User: The target is a HEPN AbiU2-like domain-containing protein from Microbacteriaceae, and the binder is a 66-residue minibinder. I have both starting sequences.
Target: MIIATVVIERRRQNRESIKTDLDLIAAIASLNYELKTLVLRLVEAPSDRAIWHKYLALVLWQVLEELPSLLGTDLQDEGKNFKNAVKGIRKDRAFMEELKQIRNGVAAHLSLTKVGPGRVEWSFDSIVNNALGEPAVLTTLVMRATEVSTAVHQLGSSLIRKHITLFPGANV
Starting binder, the first template: MKSKLKKILKLFLEEFDKLFKVIRSLDFDTDDPEEIKKGLKKLYQSFKNLQKTWNKLKKIIKKIFS

Predicted structure:
């Protein structure tokens, strides 16, 4: 009776855990795709960099600020490894603030910034136009996005591997 | 450099198409643990294949921005 109850409860917990983590794995796979594709677009398509920069900022914010909070207690080790991998980037407050400002201007609501007598522009356009005019800023963005996308990939791989080894099958 | 990037980009897009096909095919509402484990193994292999192509792209990106 007690042994059967423990086995049934353990199976239920594994199915609930794996279902939640499969949704997270799918989200990580999508973020992995978007990051890598956007980096390649910034490299490949210089005439469209403003568009790709805006979209990349949205995805980088999701990965750097939002993804860590989705890594629960069952994923503590994988979450720590990911957080350590991106720690140096997250510590750069100016960089993170620029991502936030672009995200707020694109995703949440539009805002206008007065740039001269009778002239305005979108606030995120000012940040993006600085990057387009500054080769070092673009280099930093591309190299950091590359690092973040590698960390996202490693997180996804370790999460999938963990669940393969935990899932019953050949092992009792 | 442009020809090498095009070839690797084509391979990269093919690996992502395979990855999304695997993700869309996953059904974790099934009670069959062997089907679930098989799906996870396919997903893991797809991630490994993608990593190989991404490692090549990272080298090219570093050359461009070094």
């Amino acid at each position: 009776m007690i042994i059967a109850t423990v086995v049934i409860e353990r199976r239920r917990q594994n199915r609930e855990s794996i279902k939640t983590d499969l949704d997270l794995i799918a989200a990580i796979a999508s973020l992995n795709y978007e990051l890598k594709t956007l980096v390649l677009r910034l490299v490949e398509a210089p005439s469209d960099r403003a568009i790709w920069h805006k979209y990349l900022a949205l995805v980088l914010w999701q990965v750097l600020e939002e993804l860590p909070s989705l890594l629960g207690t069952d994923l503590q080790d994988e979450g720590k490894n990911f957080k350590n991998a991106v720690k140096g980037i997250r510590k750069d407050r100016a960089f993170m603030e620029e991502l936030k400002q672009i995200r707020n201007g694109v995703a949440a609501h539009l805002s206008l910034t007065k740039v001269g007598p009778g002239r305005v522009e979108w606030s995120f356009d000012s940040i993006v136009n600085n990057a387009l005019g500054e080769p070092a800023v673009l280099t930093t963005l591309v190299m950091r996005a590359t690092e973040v996308s590698t960390a996202v990939h490693q997180l996804g791989s370790s999460l999938i591997r963990k669940h393969i080894t935990l899932f019953p099958g050949a092992n009792v | 450099m442009k020809s090498k990037l095009k070839k690797i980009l084509k391979l990269f897009l093919e690996e992502f198409d395979k990855l999304f096909k695997v993700i869309r095919s996953l059904d974790f509402d099934t009670d069959d643990p062997e089907e679930i484990k098989k799906g996870l193994k396919k997903l893991y292999q797809s991630f490994k294949n993608l990593q190989k192509t991404w490692n090549k792209l990272k080298k090219i990106i570093k050359k461009i921005f070094s």
Where on the target does the binder sit?

Advisor: It lies across a mostly helical face. One stretch runs from about Arg11 to Glu44, another from Leu138 to Ile164, and a loop around Phe167 borders them. Greasy residues are interspersed with charged ones. Two binder helices cover this surface. All structures and effects described here are computed from models, not measured in the laboratory.

User: Take helix 2 first. What happens with E34I, L40I, L43S and L50Y together?

Advisor: The design underperforms the template in silico by a wide margin, and the model no longer settles on a trustworthy binding pose. In the template, Leu40 packs against target His163 and Ile164, and Leu43 against Ile160, while Glu34 and Leu50 are peripheral. L43S puts a small polar group where a greasy one met Ile160, which may hurt, but four mutations came together and none can be singled out.

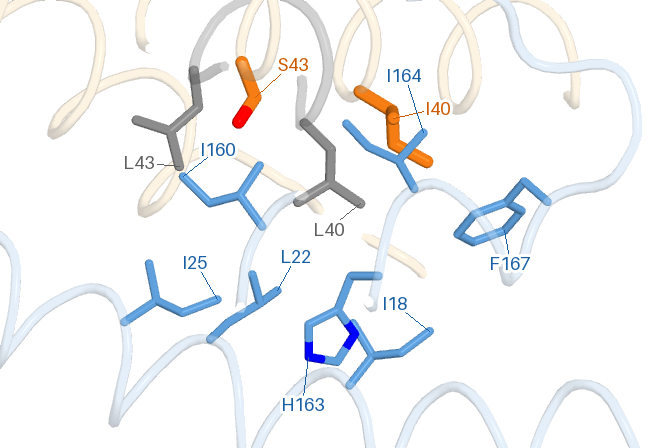
Close-up of L40I and L43S near target Ile160, His163 and Ile164, with old side chains gray, new ones orange and target residues blue. Dashes in these pictures mark polar contacts in a single prediction; the text follows the consensus of the predictions, so the two can differ.

User: And F20I on helix 1 with W54K on helix 2?

Advisor: Again the design underperforms in silico by a lot, without a reliable pose. Phe20 covers target Ser30 and Tyr33. Trp54 lies on Lys36 and Thr146 and hydrogen-bonds to Thr150. Both mutations remove an aromatic ring, and W54K also brings a positive charge towards target Lys36, a likely but unproven source of trouble.

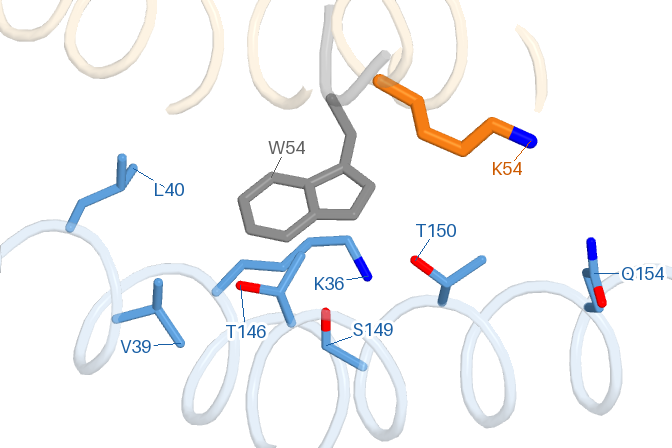
Close-up of W54K, laid onto the earlier design's pose, near target Lys36, Thr146 and Thr150.

User: What about I36V with I61Y, both on helix 2?

Advisor: This design also falls far below the template in silico, and its pose is lost. Ile36 packs on target Phe167, and valine is only slightly smaller. Ile61 lightly touches a greasy patch that includes Leu40, Val43 and Met143. The much bulkier tyrosine may not fit there, though the pair was not separated.

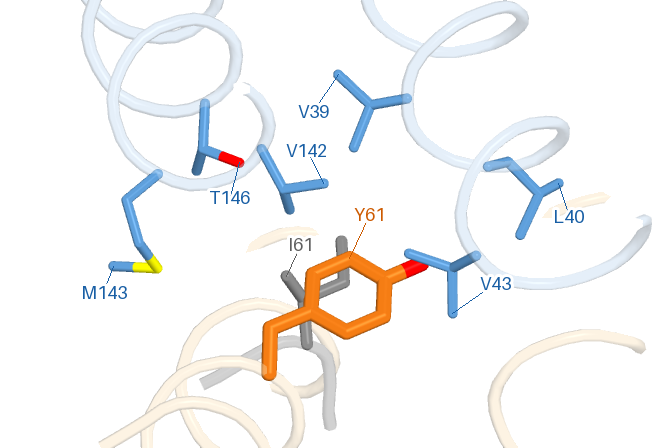
Close-up of I61Y near target Leu40, Val43, Val142 and Met143.

User: Now a single mutation, K41H, also on helix 2?

Advisor: K41H outperforms the template in silico and is carried forward. The contacts don't explain why: lysine and histidine both pack on target Ile164, and binder Pro33 even loses its contact with Phe167.

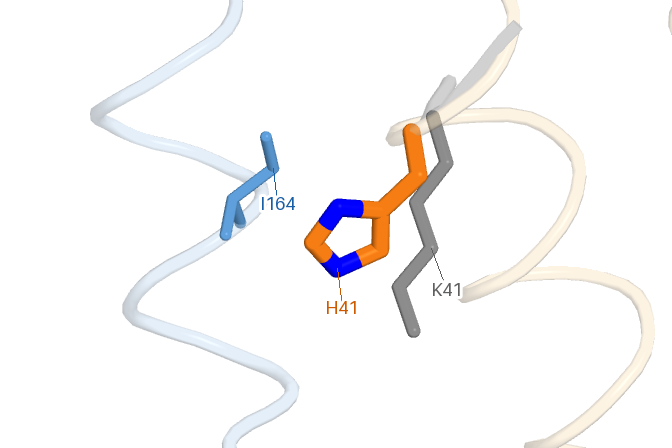
Close-up of K41H beside target Ile164.

User: On that new template, what do F16N on helix 1 and F47W on helix 2 do?

Advisor: Together they outperform it in silico, so this design becomes the template. Phe16 touched target Asn32, Tyr33 and Lys36; Asn16 keeps only Tyr33. Position 47 gains more. Phe47 packed on His153, Gly156, Ser157 and Ile160, and Trp47 keeps these, adds Ala29 and Asn32, and hydrogen-bonds through its side chain to Ser157 and the backbone of His153. The larger ring, able to hydrogen-bond, plausibly drives the gain, but the pair was not split.

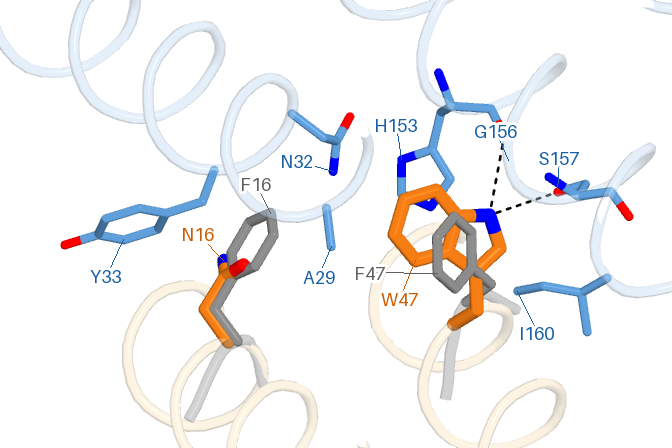
Close-up of F47W and F16N near target Asn32, Tyr33, His153 and Ser157.

User: Tyr44 is in the middle of helix 2. What does Y44P do?

Advisor: It underperforms the template in silico by a large margin. Tyr44 packs on target Ile160, Arg161 and Ile164, and Pro44 keeps only the two isoleucines. Contacts also vanish elsewhere, including a salt bridge from binder Asp29 to Lys19 and the packing of Ile36 on Phe167. Proline tends to disrupt helices, which probably explains such widespread losses.

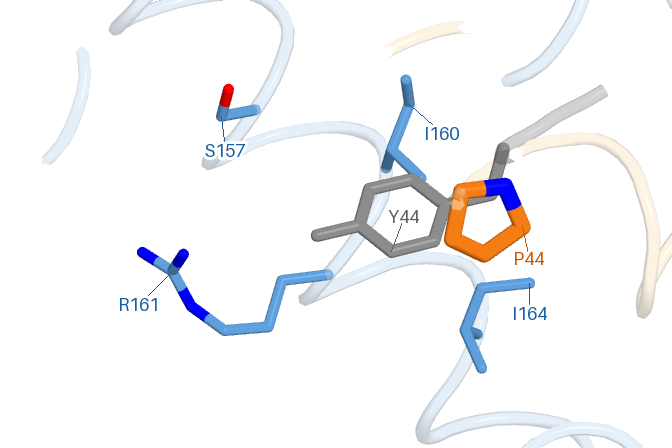
Close-up of Y44P near target Ile160, Arg161 and Ile164.

User: Back to helix 1: N16D?

Advisor: N16D underperforms in silico, though less severely. Asp16 still packs on target Tyr33, as Asn16 does, but Leu5, Phe12 and Phe20 of the binder each lose a contact. The likely cost is a negative charge that finds no positive partner here.

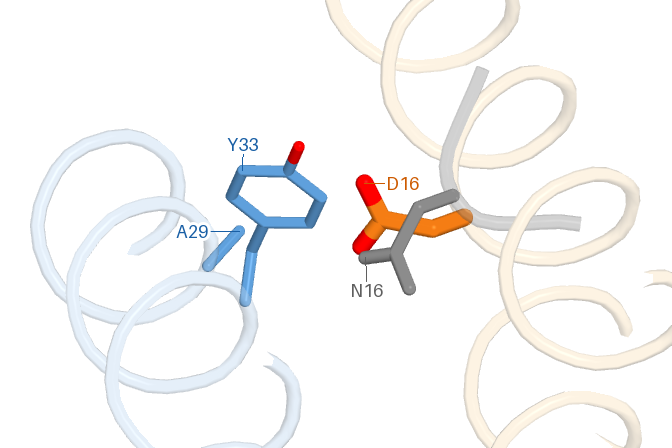
Close-up of N16D near target Ala29 and Tyr33.

User: And F12M with I36K, L40M and L50R?

Advisor: The combination underperforms the template in silico. Met12 keeps the contacts of Phe12 with target Lys36 and Leu40. Lys36 of the binder gives up Arg15 and Phe167 for Ile18, and Met40 loses Ile164 and Phe167 but reaches Ile160. Arg50 ends up near target Lys36, a like charge. The two new positive charges are plausible culprits, but the blame can't be divided.

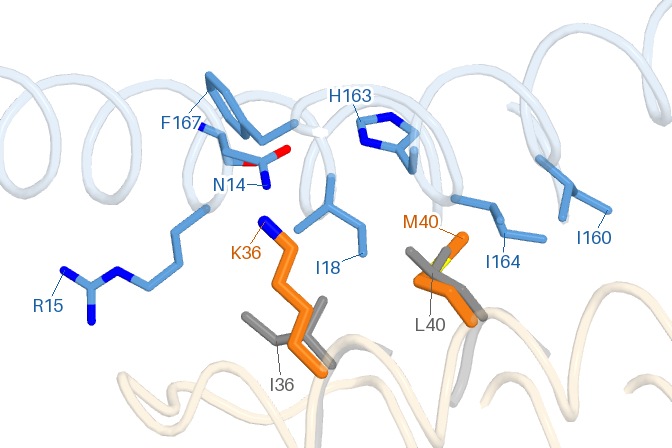
Close-up of L40M and I36K near target Ile18, His163, Ile164 and Phe167.

User: What if T30D, in the loop between the helices, joins P33L, L50Q and W54E on helix 2?

Advisor: That design underperforms by a large margin in silico. Glu54 forms a salt bridge with target Lys36 and keeps the hydrogen bond to Thr150, but the packing of Trp54 on Lys36, Leu40 and Thr146 is gone. Gln50 swaps packing on His153 for a hydrogen bond to Asn32, Leu33 packs on Phe167, and Asp30 finds no steady contact. Perhaps the new polar bonds don't repay the lost aromatic surface, but four mutations are mixed here.

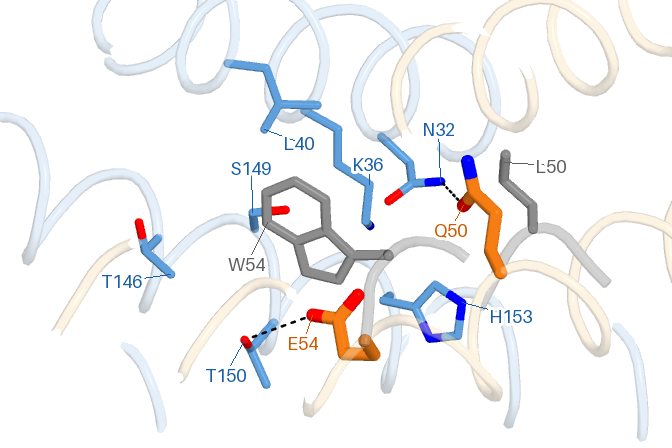
Close-up of W54E and L50Q near target Asn32, Lys36, Thr150 and His153.

User: I23M, on helix 1?

Advisor: In silico it performs about the same as the template, which stays. Ile23 packs on target Ala26, and the longer Met23 also reaches Ile25 and Ala29. Small losses elsewhere, such as Phe20 leaving Ser30, may offset that.

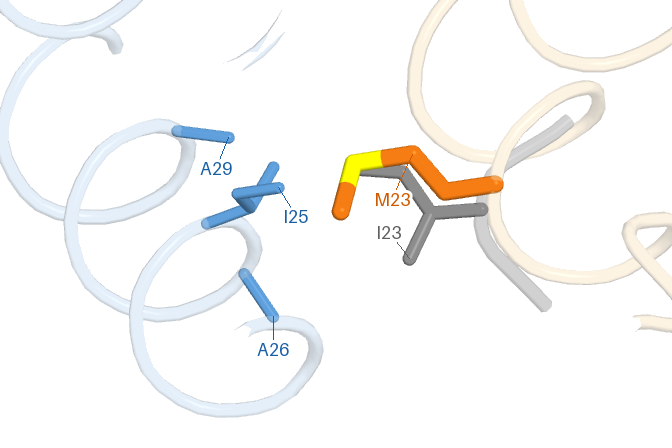
Close-up of I23M near target Ile25, Ala26 and Ala29.

User: Then F20M, F28L and D29E on helix 1, plus L43E on helix 2?

Advisor: The four together underperform the template in silico by a wide margin. Phe20 spans target Ala29, Ser30 and Tyr33, whereas Met20 touches only Ala26. Leu28 holds on to Ile18 and Leu22, but Glu29 loses Asp29's salt bridge with Lys19. Glu43 still sits on Ile160, where a charge suits a greasy neighbor poorly. Any of these could contribute.

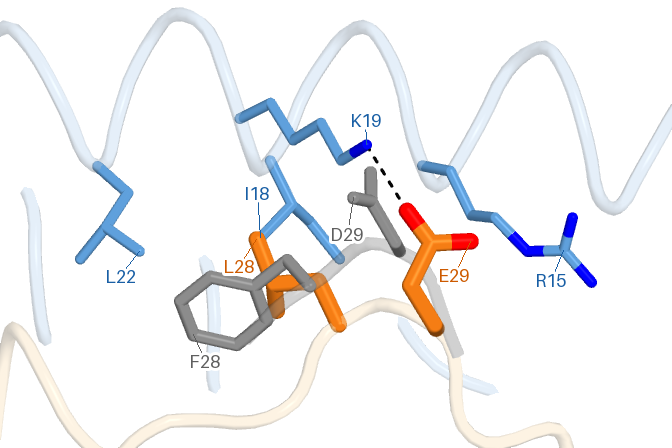
Close-up of F28L and D29E near target Arg15, Ile18, Lys19 and Leu22.

User: How does N16W fare with F65N, near the end of helix 2?

Advisor: The pair underperforms in silico. Trp16 packs on target Asn32 and Tyr33, more than Asn16 does. Asn65 hydrogen-bonds to the backbone of Thr139 but drops Phe65's contacts with Val43 and Leu138. Losing greasy surface at 65 is a reasonable suspect, not an isolated one.

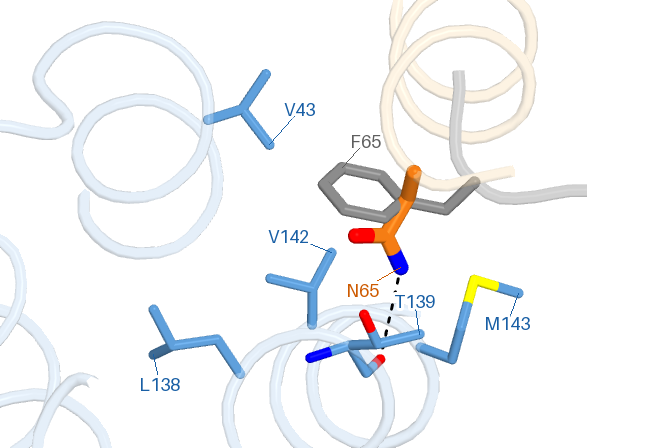
Close-up of F65N near target Val43, Leu138, Thr139 and Val142.

User: And D29N, K37S, Y44D and F65L?

Advisor: This design roughly equals the template in silico, so nothing is carried forward. Asn29 keeps a hydrogen bond to target Lys19 in place of the salt bridge, and Ser37 bonds to the backbone of Phe167. Asp44 forms a salt bridge with Arg161, while Leu65 stays greasy, packing on Val142 and Met143. Gains and losses seem to balance.

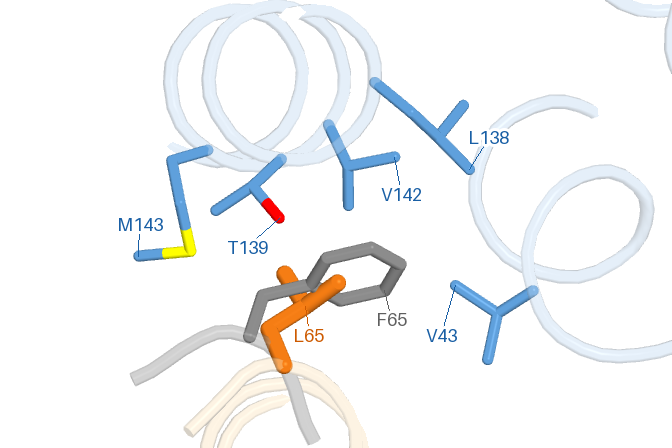
Close-up of F65L near target Val43, Leu138, Val142 and Met143.

User: What if Y44D comes instead with L9K, I23L and D27K on helix 1?

Advisor: This design outperforms the template in silico and replaces it. Lys9 still packs on target Leu40 and gains a salt bridge with Glu44, despite lying near Arg41. Lys27 pairs with Asp23, where Asp27 had no steady contact. Asp44 trades Tyr44's packing on Arg161 for a salt bridge and keeps Ile160 and Ile164. Leu23 stays on Ala26. Three new opposite-charge pairs fit the gain, though no single mutation can claim it.

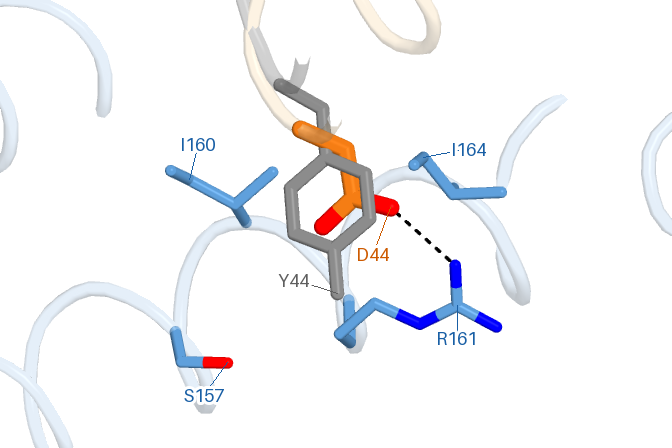
Close-up of Y44D near target Ile160, Arg161 and Ile164.

User: On this template, what about N16V, D31W in the loop, K37N and L57A?

Advisor: Overall, it is level with the template in silico. Val16 keeps target Tyr33. Trp31 packs on Arg12 and Arg15 but gives up Asp31's salt bridge with Lys19. Asn37 still packs on Phe167 and Gly169, and the smaller Ala57 hardly reaches Leu40. The contacts show a trade, without saying which change matters.

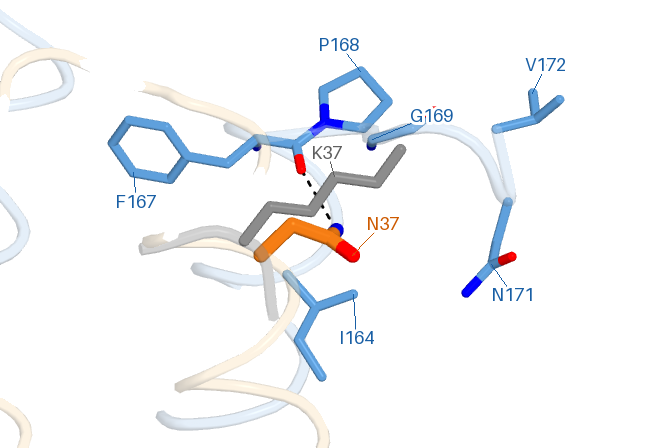
Close-up of K37N near target Phe167, Pro168 and Gly169.

User: L13Y on helix 1 with K48R on helix 2?

Advisor: Performance in silico is essentially unchanged. Tyr13 packs on target Tyr33 and Thr37, which Leu13 only grazes. Arg48, like Lys48, sits near Arg161, so the like-charge clash remains. The added packing brings no clear predicted benefit.

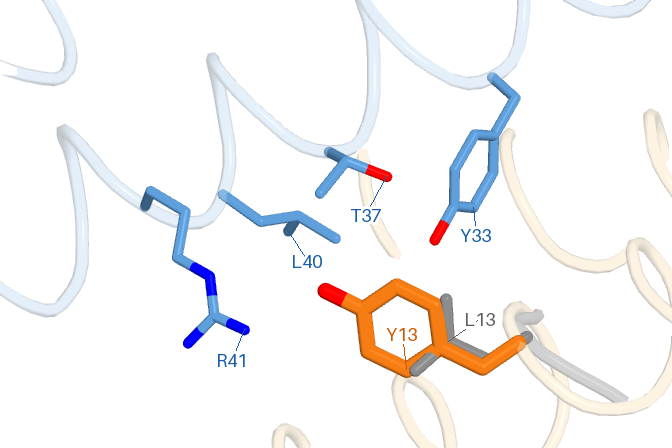
Close-up of L13Y near target Tyr33 and Thr37.

User: P33D, at the start of helix 2?

Advisor: It neither outperforms nor underperforms the template in silico. Pro33 packs on target Arg11 and Phe167. Asp33 keeps Phe167 and forms salt bridges with Arg11 and Arg15, but the backbone hydrogen bonds of Lys27 and Thr30 to Lys19 disappear, which may cancel the benefit.

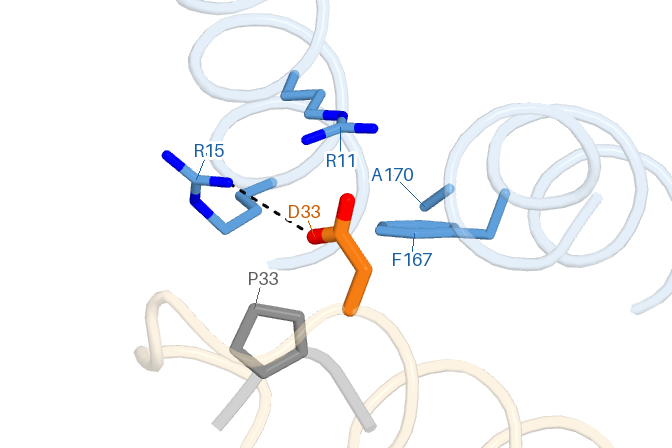
Close-up of P33D near target Arg11, Arg15 and Phe167.

User: And P33S with L13M?

Advisor: The pair is on a par with the template in silico. Ser33 replaces packing on target Arg11 and Phe167 with a hydrogen bond to Arg15, while Met13 packs on Tyr33. Here too, a gain offset by a loss is the simplest reading.

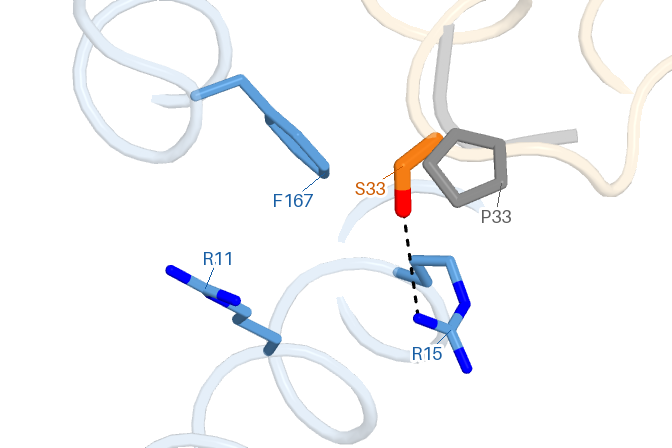
Close-up of P33S near target Arg11, Arg15 and Phe167.

User: Which design is best overall, then?

Advisor: It is the one that brought in L9K, I23L, D27K and Y44D, on top of K41H, F16N and F47W. It outperforms the starting design in silico by a large margin, with a confidently modelled interface. Whether it really binds is unknown.
Final binder: MKSKLKKIKKLFLEENDKLFKVLRSLKFDTDDPEEIKKGLHKLDQSWKNLQKTWNKLKKIIKKIFS

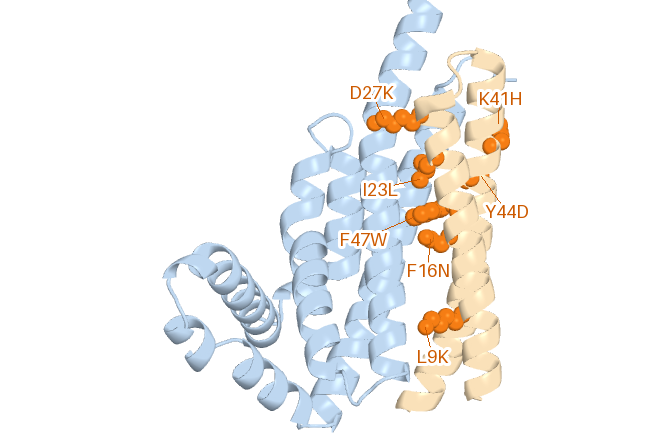
The whole final complex, target pale blue and binder pale orange, with the side chains that differ from the start as orange spheres.

User: So what does this target want from a binder?

Advisor: The predictions favor a greasy, partly aromatic core with charges matched around it. On helix 2, Trp47 fills the groove by His153, Ser157 and Ile160, and Trp54 covers Lys36 and Leu40; lysine and glutamate at 54 both appeared in designs that fell far behind. Leu40, Leu43 and Ile36 face Ile160, Ile164 and Phe167, and polar or charged replacements at 43 and 36 came only in underperforming groups. Phe20 on helix 1 looks best left aromatic, and position 65 best left greasy, with the same caution about grouped mutations.

Around that core, opposite charges are favored: Lys9 towards Glu44, Lys27 towards Asp23, Asp31 towards Lys19 and Asp44 towards Arg161. Positions 13, 23 and 33 tolerate several side chains. Two warnings rest on mutations tested alone: avoid proline at 44, within the helix, and aspartate at 16, where it has no positive partner. K41H also helped alone, for reasons the contacts don't reveal.